User: The target is the Fe2OG dioxygenase domain of mouse procollagen-lysine,2-oxoglutarate 5-dioxygenase 2.

Target sequence: KGFALLNFVVKYSPERQRSLRPHHDASTFTINIALNNVGEDFQGGGCKFLRYNCSIESPRKGWSFMHPGRLTHLHEGLPVKNGTRYIAVSFIDP

Starting antibody Fv, numbered sequentially along each chain: VH: EVQLVQSGAEVKKPGSSVKVSCKASGGSFSDLFISWVRQAPGQGLEWMGVILVSLDGTNYAQKFQGRVTITADESTSTAYMELSSLRSEDTAVYYCARLDIKSQAFDYWGQGTLVTVSS VL: NFMLTQPHSVSESPGKTVTISCTRSSGSIDDTYLQWYQQRPGSAPTTVIYEDDKRPSGVPDRFSGSIDSSSNSASLTISGLKTEDEADYYCQSYDSSIYQLVFGGGTKLTVL

Here is the predicted structure of the unmutated complex.
């Protein structure tokens, strides 16, 4: 049987930054889908992968990126400087 | 191992809002998926939405989109469900429950909170 | 999206076997796991079957779950029926196309 996780909407703002702390996801893979536009609706944001010391900047609305969720991909959110960033997060276990 | 204890019964007028709390103990609160399910008198179970505490990420049932807000406070290990623009049809027992994402099952339930909406 | 349809009520005598059905209206019941919950009057629901056919610790082995792909339905079977089994029973699944959790309408089991 396929195992599909719930699709979550996550809101980031300067006053709401709890989900920025380093963490692993409960998934084999995680998909992040931008729901609004960097530069227009907010500034900053993105995701840092601590083990590899590399970052993915906030993509434009409708774009996505996929990463492994556990173990080797400890990650944290990068701060939203202004405005409110919305993303959809899908956890996938094939 | 997880226990969920909810706030007490409430009586509300139509048009107002209600905010029900769900305090979790045992386990790691930030790892929890906390869902809200309601049951009108004599009726079935109805899923309202879920929060993943670690991401503060939410997924709401289509029926409640725009009226329900689910939040969590890690400092008190407490989840909240707020339902706005209350109508008499919102009279129900409101449950919080932990969603086990692997099984897609609700494996721990709070005791329920009766919310009565009357004029 | 889909609905899960259960009989409104079922009844059977102590010691006998009862089966409660749960039929998915569209898409395949095999897409996601199906759960069963028991709810006694005045109490929160408790899980009696998860992942189609597994029992949580403490649930007697006279409770069993099954999936019938050809009829697009699930069944909860309770053998050796006891008066304490009198309760409401709900099936629950997940609609992966719209990311929504779905409950069946519920079945009142009467033990006569």
């Amino acid at each position: 049987k396929g195992f599909a996780l719930l699709n979550f909407v996550v809101k980031y703002s300067p006053e709401r930054q709890r989900s920025l702390r380093p963490h692993h996801d409960a998934s084999t893979f995680t998909i992040n889908i931008a729901l609004n536009n960097v530069g227009e609706d907010f500034q900053g944001g993105g995701c840092k992968f601590l083990r590899y010391n590399c970052s993915i900047e906030s993509p434009r609305k409708g774009w996505s990126f996929m990463h492994p969720g556990r173990l080797t991909h400890l990650h944290e959110g990068l701060p939203v400087k202004n405005g409110t960033r919305y993303i959809a997060v899908s956890f996938i276990d094939p | 191992e997880v226990q969920l204890v909810q706030s007490g019964a409430e009586v509300k007028k139509p048009g107002s809002s209600v905010k029900v709390s769900c305090k979790a103990s045992g386990g790691s609160f930030s790892d929890l998926f906390i869902s809200w399910v309601r049951q009108a008198p004599g009726q079935g179970l109805e899923w309202m939405g879920v929060i993943l505490v670690s991401l503060d990420g939410t997924n709401y049932a289509q029926k409640f989109q725009g009226r329900v807000t689910i939040t969590a406070d890690e400092s008190t290990s407490t989840a909240y469900m707020e339902l706005s623009s209350l109508r008499s049809e919102d009279t129900a027992v409101y449950y919080c429950a932990r969603l086990d994402i692997k099984s897609q099952a609700f494996d721990y339930w709070g005791q329920g909170t009766l919310v009565t909406v009357s004029s | 999206n889909f609905m899960l349809t259960q009989p409104h009520s079922v009844s059977e005598s102590p010691g006998k076997t009862v089966t409660i059905s749960c039929t998915r209206s569209s898409g395949s019941i095999d897409d996601t796991y199906l759960q069963w919950y028991q709810q006694r009057p005045g109490s929160a629901p408790t899980t009696v079957i998860y992942e189609d056919d597994k029992r949580p610790s403490g649930v007697p082995d006279r409770f069993s779950g099954s999936i019938d792909s050809s009829s697009n339905s699930a069944s909860l079977t309770i053998s050796g029926l006891k008066t304490e089994d009198e309760a409401d029973y709900y099936c629950q699944s997940y609609d992966s196309s719209i990311y929504q959790l779905v409950f069946g309408g519920g079945t009142k089991l009467t033990v006569l």

Expert: Every structure and binding effect discussed here is a computational prediction, not a measurement.

User: Is VL Ser96 to Asn predicted to make the binder less effective?

Expert: No, it is predicted to be more effective. Serine has no steady target contact, whereas asparagine hydrogen-bonds to the backbone of target Phe3 and Leu5. Its longer amide side chain probably bridges a gap that serine cannot. This mutant becomes the incumbent, the design to build on and compare against.

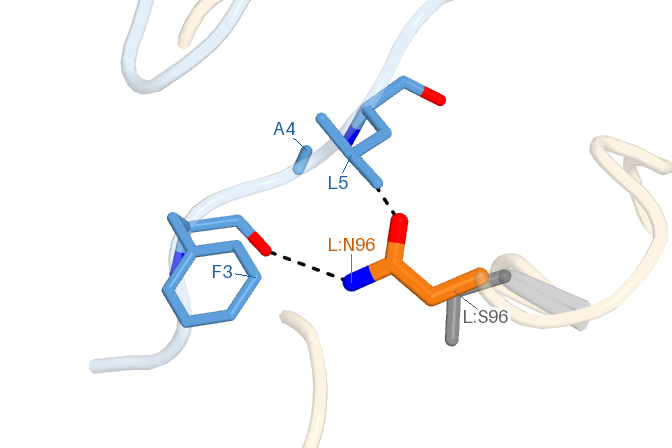
VL Ser96 to Asn beside target Phe3, Ala4 and Leu5, with the old side chain gray, the new one orange and target residues blue. Dashes in these pictures mark polar contacts in a single prediction; the text goes by what most predictions agree on, which may be fewer bonds.

User: True or false: combining VH Lys102 to Gln with VL Tyr94 to Leu weakens predicted binding.

Expert: True, predicted binding is weaker. In the incumbent, VL Tyr94 lies against target Leu5 and Leu6 and hydrogen-bonds to the Leu5 backbone, while VH Lys102 only grazes target Pro94. The mutant has no reliable pose, and neither mutation can be blamed alone.

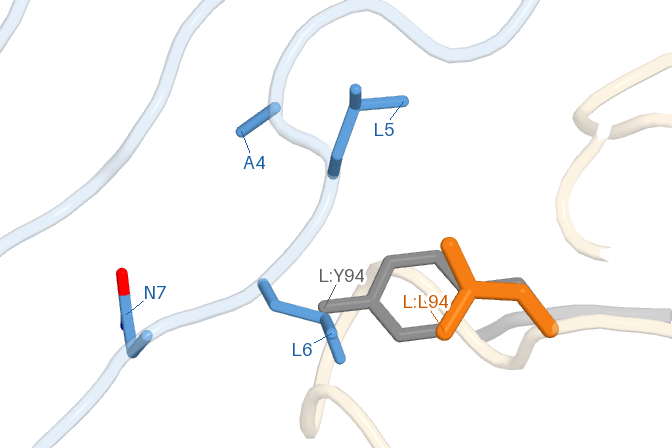
VL Tyr94 to Leu beside target Ala4 through Asn7.

User: Does modelled binding improve with VL Tyr33 to Asp plus VL Asp52 to Trp?

Expert: No, it is predicted to be far worse. VL Tyr33 rests against target Lys1, and VL Asp52 forms a salt bridge with it. Disrupting this aromatic and acidic pairing is a plausible cause, though the mutant cannot be placed with confidence.

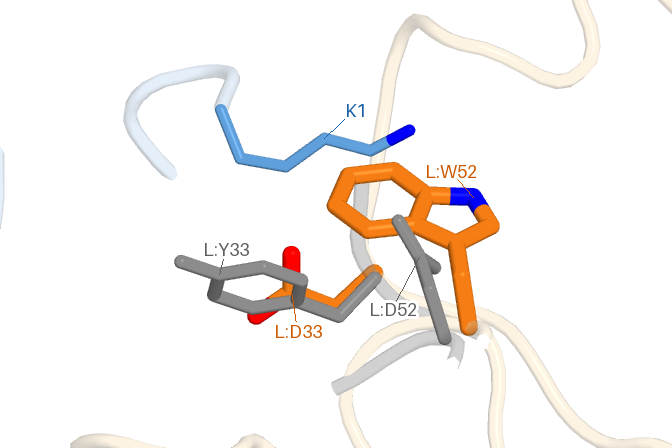
VL Tyr33 to Asp and VL Asp52 to Trp near target Lys1, overlaid on the earlier design's pose.

User: Are VH Ser54 to Gly and VH Leu55 to Trp together expected to make binding less effective?

Expert: Yes, the prediction is less effective binding. VH Ser54 only brushes target Ser19, but VH Leu55 nestles against target His23 and Phe91. Tryptophan may be too bulky, or glycine may loosen CDR-H2; there is no dependable pose to decide between them.

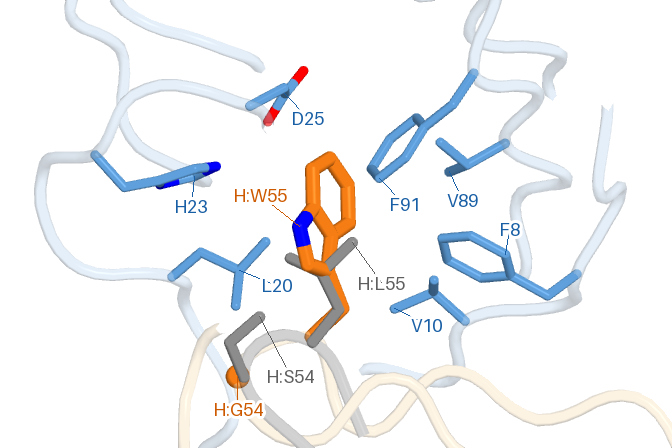
VH Ser54 to Gly and VH Leu55 to Trp among target Phe8, Val10, His23, Val89 and Phe91.

User: True or false: the VL Tyr94 to Pro mutant is predicted to bind less tightly than the incumbent.

Expert: True, its computed binding is weaker. Its pose is uncertain, but proline probably cannot replace the tyrosine's hydrogen bond or its reach across target Leu5 and Leu6.

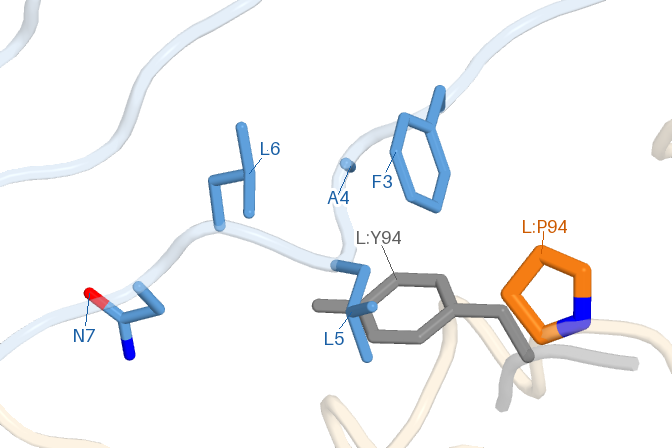
VL Tyr94 to Pro beside target Phe3 through Asn7.

User: Is predicted binding better with VH Ile101 to Pro and VL Leu101 to Phe?

Expert: Yes, it is predicted to be far better, and both mutations join the incumbent. VH Ile101 sits against target Leu6, Ala26 and Pro94, which proline only skims. VL Phe101 just reaches target Leu6, where leucine has no steady contact. Elsewhere, VL Asp31 gains a backbone hydrogen bond with target Gly2, while VH Asn59 and VL Asp30 lose polar contacts. These shifts do not explain so large a gain. Proline may stiffen CDR-H3 helpfully, but neither mutation is isolated here.

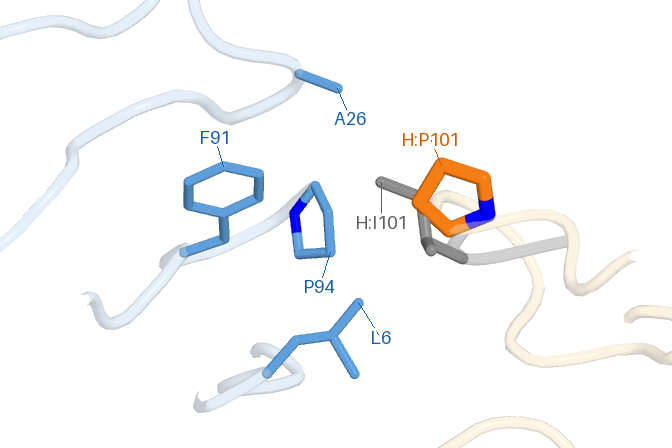
VH Ile101 to Pro near target Leu6, Ala26, Phe91 and Pro94.

User: Does VH Ser54 to Thr make the modelled binder less effective?

Expert: No, it is computed to be more effective, and the mutation is kept. Serine lightly touches target Arg18 and Ser19, whereas threonine settles against target His23. Neighboring VH Leu55 gains contact with target Val10 and Val89, plus a backbone hydrogen bond to target Gln17. The added methyl may help seat the loop.

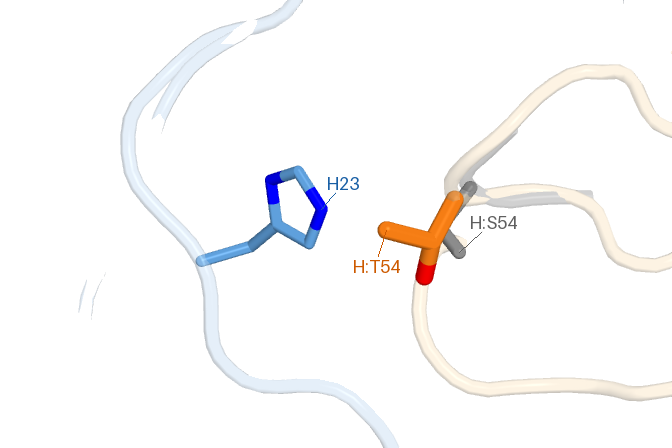
VH Ser54 to Thr beside target His23.

User: True or false: VH Lys102 to Met loosens predicted binding.

Expert: True, predicted binding is far weaker. Lysine grazes target Pro94, while methionine lies against target Asp93. VL Asp31 and Thr32 lose their backbone hydrogen bonds to target Gly2 and Lys1. Those losses may matter, as may removing a positive charge near an acidic residue.

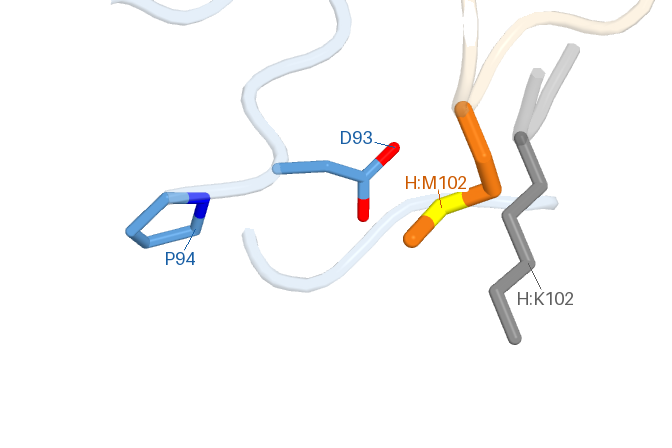
VH Lys102 to Met beside target Asp93 and Pro94.

User: Is the binder expected to bind better with VH Pro101 to Ala?

Expert: No, it is expected to bind worse. Alanine rests on target Pro94, replacing proline's light contacts, but VH Phe33 loses target Ala26 and VH Leu55 loses its bond to target Gln17. This suggests that proline contributes more through loop shape than direct contact.

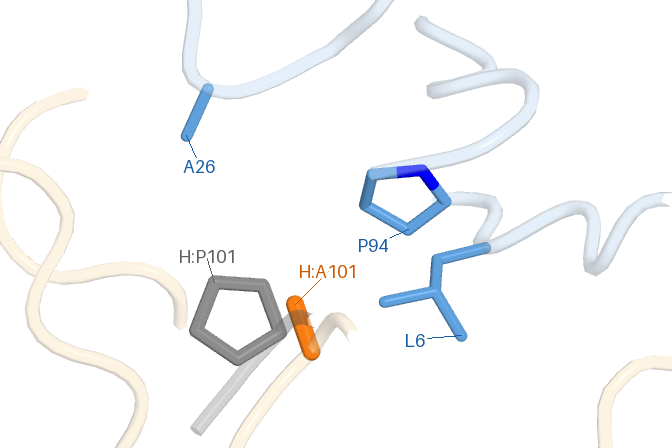
VH Pro101 to Ala near target Leu6, Ala26 and Pro94.

User: Does VH Thr54 to Phe render predicted binding less effective?

Expert: No, it is predicted to be about equally effective, so threonine stays. Phenylalanine extends beyond target His23 to Leu20 and Arg21, but VH Leu55 loses target His23 and VH Phe33 loses target Ala26. The gains and losses may cancel.

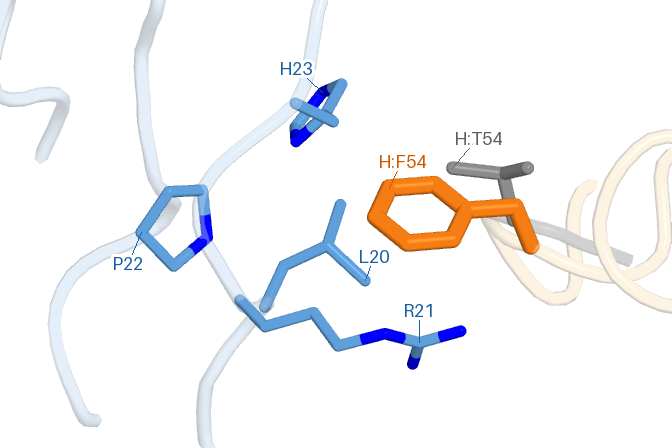
VH Thr54 to Phe beside target Leu20 through His23.

User: True or false: the VL Asn96 to Met mutant is computed to bind less tightly than the incumbent.

Expert: True, its computed binding is far weaker. Methionine contacts target Leu5 but cannot make asparagine's hydrogen bonds to the Phe3 and Leu5 backbone. The bonds from CDR-L1 to target Lys1 and Gly2 that involve backbone also disappear. This site appears to need a polar partner.

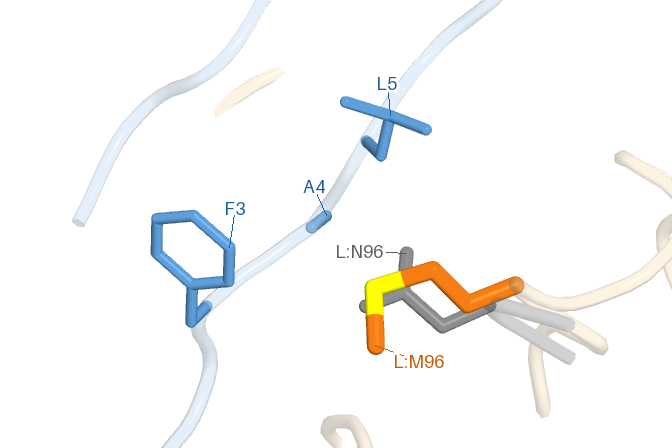
VL Asn96 to Met beside target Phe3, Ala4 and Leu5.

User: Does modelled binding improve with VL Tyr94 to Leu alone?

Expert: No, modelled binding worsens. Leucine only skims target Ala4, Leu5 and Leu6, giving up tyrosine's close fit and hydrogen bond. As with proline here, a nonpolar side chain seems insufficient.

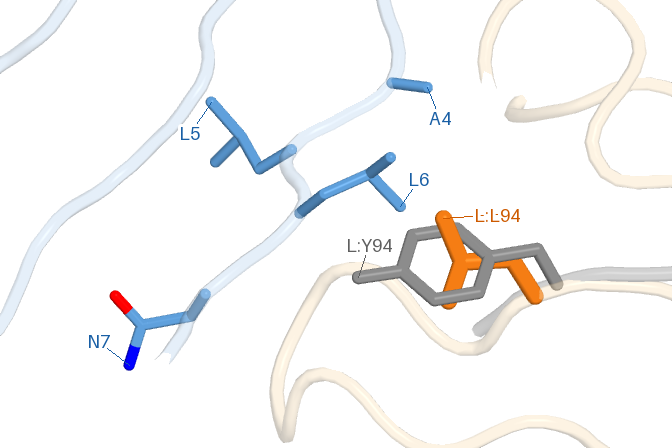
VL Tyr94 to Leu near target Ala4 through Asn7.

User: Is VL Asn96 to Trp predicted to make the binder less effective?

Expert: Yes, it is predicted to be less effective. Tryptophan leans on target Phe3 without asparagine's hydrogen bonds, and VH Gln104 loses contact with target Ala4. As with methionine, added bulk apparently cannot compensate for the missing amide.

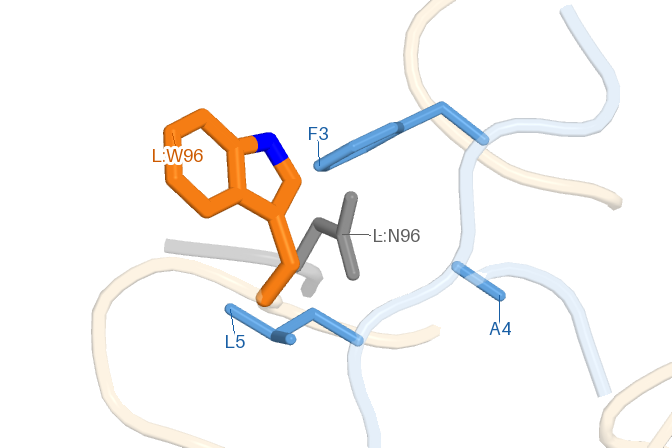
VL Asn96 to Trp beside target Phe3, Ala4 and Leu5.

User: True or false: VH Pro101 to Asn with VL Asp31 to Leu gives weaker predicted binding.

Expert: True, the prediction is far weaker binding. VH Asn101 trades proline's light contacts for a hydrogen bond to the target Ala26 backbone, and VH Leu55 loses target Val10. VL Leu31 preserves the backbone bond with target Gly2. Losing proline's rigidity would fit the alanine result, but either mutation could contribute.

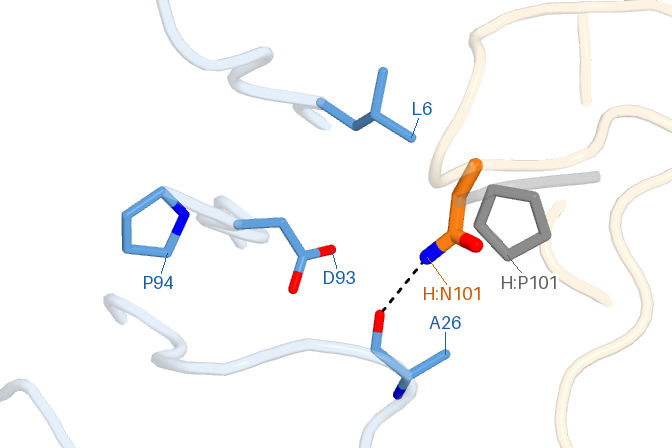
VH Pro101 to Asn near target Leu6, Ala26, Asp93 and Pro94.

User: Is computed binding better with VL Asp31 to Ser?

Expert: No, it is computed to be about the same, so aspartate stays. Serine loses the backbone bond with target Gly2 and only brushes it and Lys1. Neither that bond nor this negative charge seems essential.

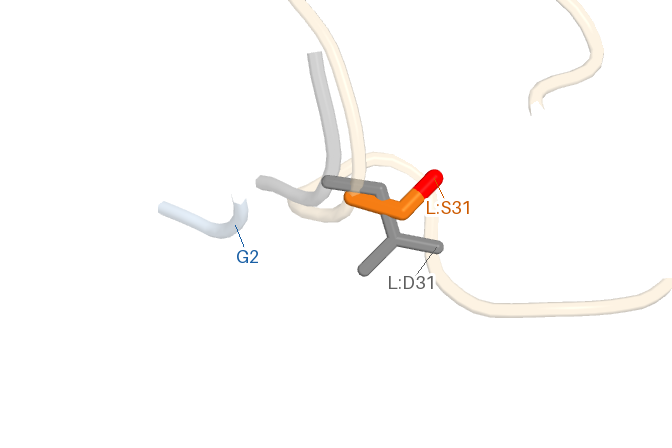
VL Asp31 to Ser beside target Gly2.

User: Which design ranks best overall?

Expert: The incumbent, carrying VH Ser54 to Thr, VH Ile101 to Pro, VL Ser96 to Asn and VL Leu101 to Phe. It is predicted to bind far better than the start, with a confidently modelled interface.

Its sequence: VH: EVQLVQSGAEVKKPGSSVKVSCKASGGSFSDLFISWVRQAPGQGLEWMGVILVTLDGTNYAQKFQGRVTITADESTSTAYMELSSLRSEDTAVYYCARLDPKSQAFDYWGQGTLVTVSS VL: NFMLTQPHSVSESPGKTVTISCTRSSGSIDDTYLQWYQQRPGSAPTTVIYEDDKRPSGVPDRFSGSIDSSSNSASLTISGLKTEDEADYYCQSYDNSIYQFVFGGGTKLTVL

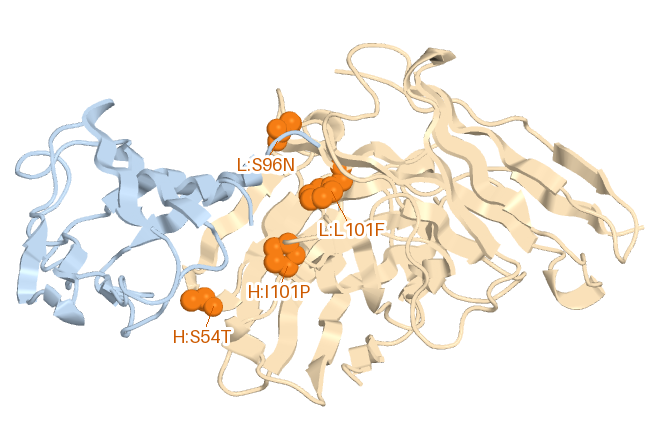
The whole final complex, with the target pale blue, the binder pale orange and side chains that differ from the start as orange spheres.

User: What does this target want from a binder?

Expert: The predictions favor hydrogen bonds to the target backbone at Phe3 and Leu5, supplied by an amide at VL Asn96 and supported by the aromatic VL Tyr94. Target Lys1 is met by a ring and an acid, VL Tyr33 and Asp52.

Hydrophobic VH Phe33, Leu52 and Leu55 cover the target's strand residues Phe8, Val10, Val89 and Phe91, while VH Thr58 pairs backbone to backbone with target Val9. Acidic VH Asp56 and Glu74 form salt bridges with target Arg16 and Arg21. Of these binder positions, only VH 55 is varied, and never alone.

The predictions also favor threonine or phenylalanine at VH 54 against target His23, lysine at VH 102, and proline at VH 101, accompanied by VL Phe101, whose own contribution is unknown. They disfavor swapping VL Tyr94, VL Asn96 or VH Lys102 for hydrophobic side chains, or replacing VH Pro101, even when the newcomer makes a contact of its own.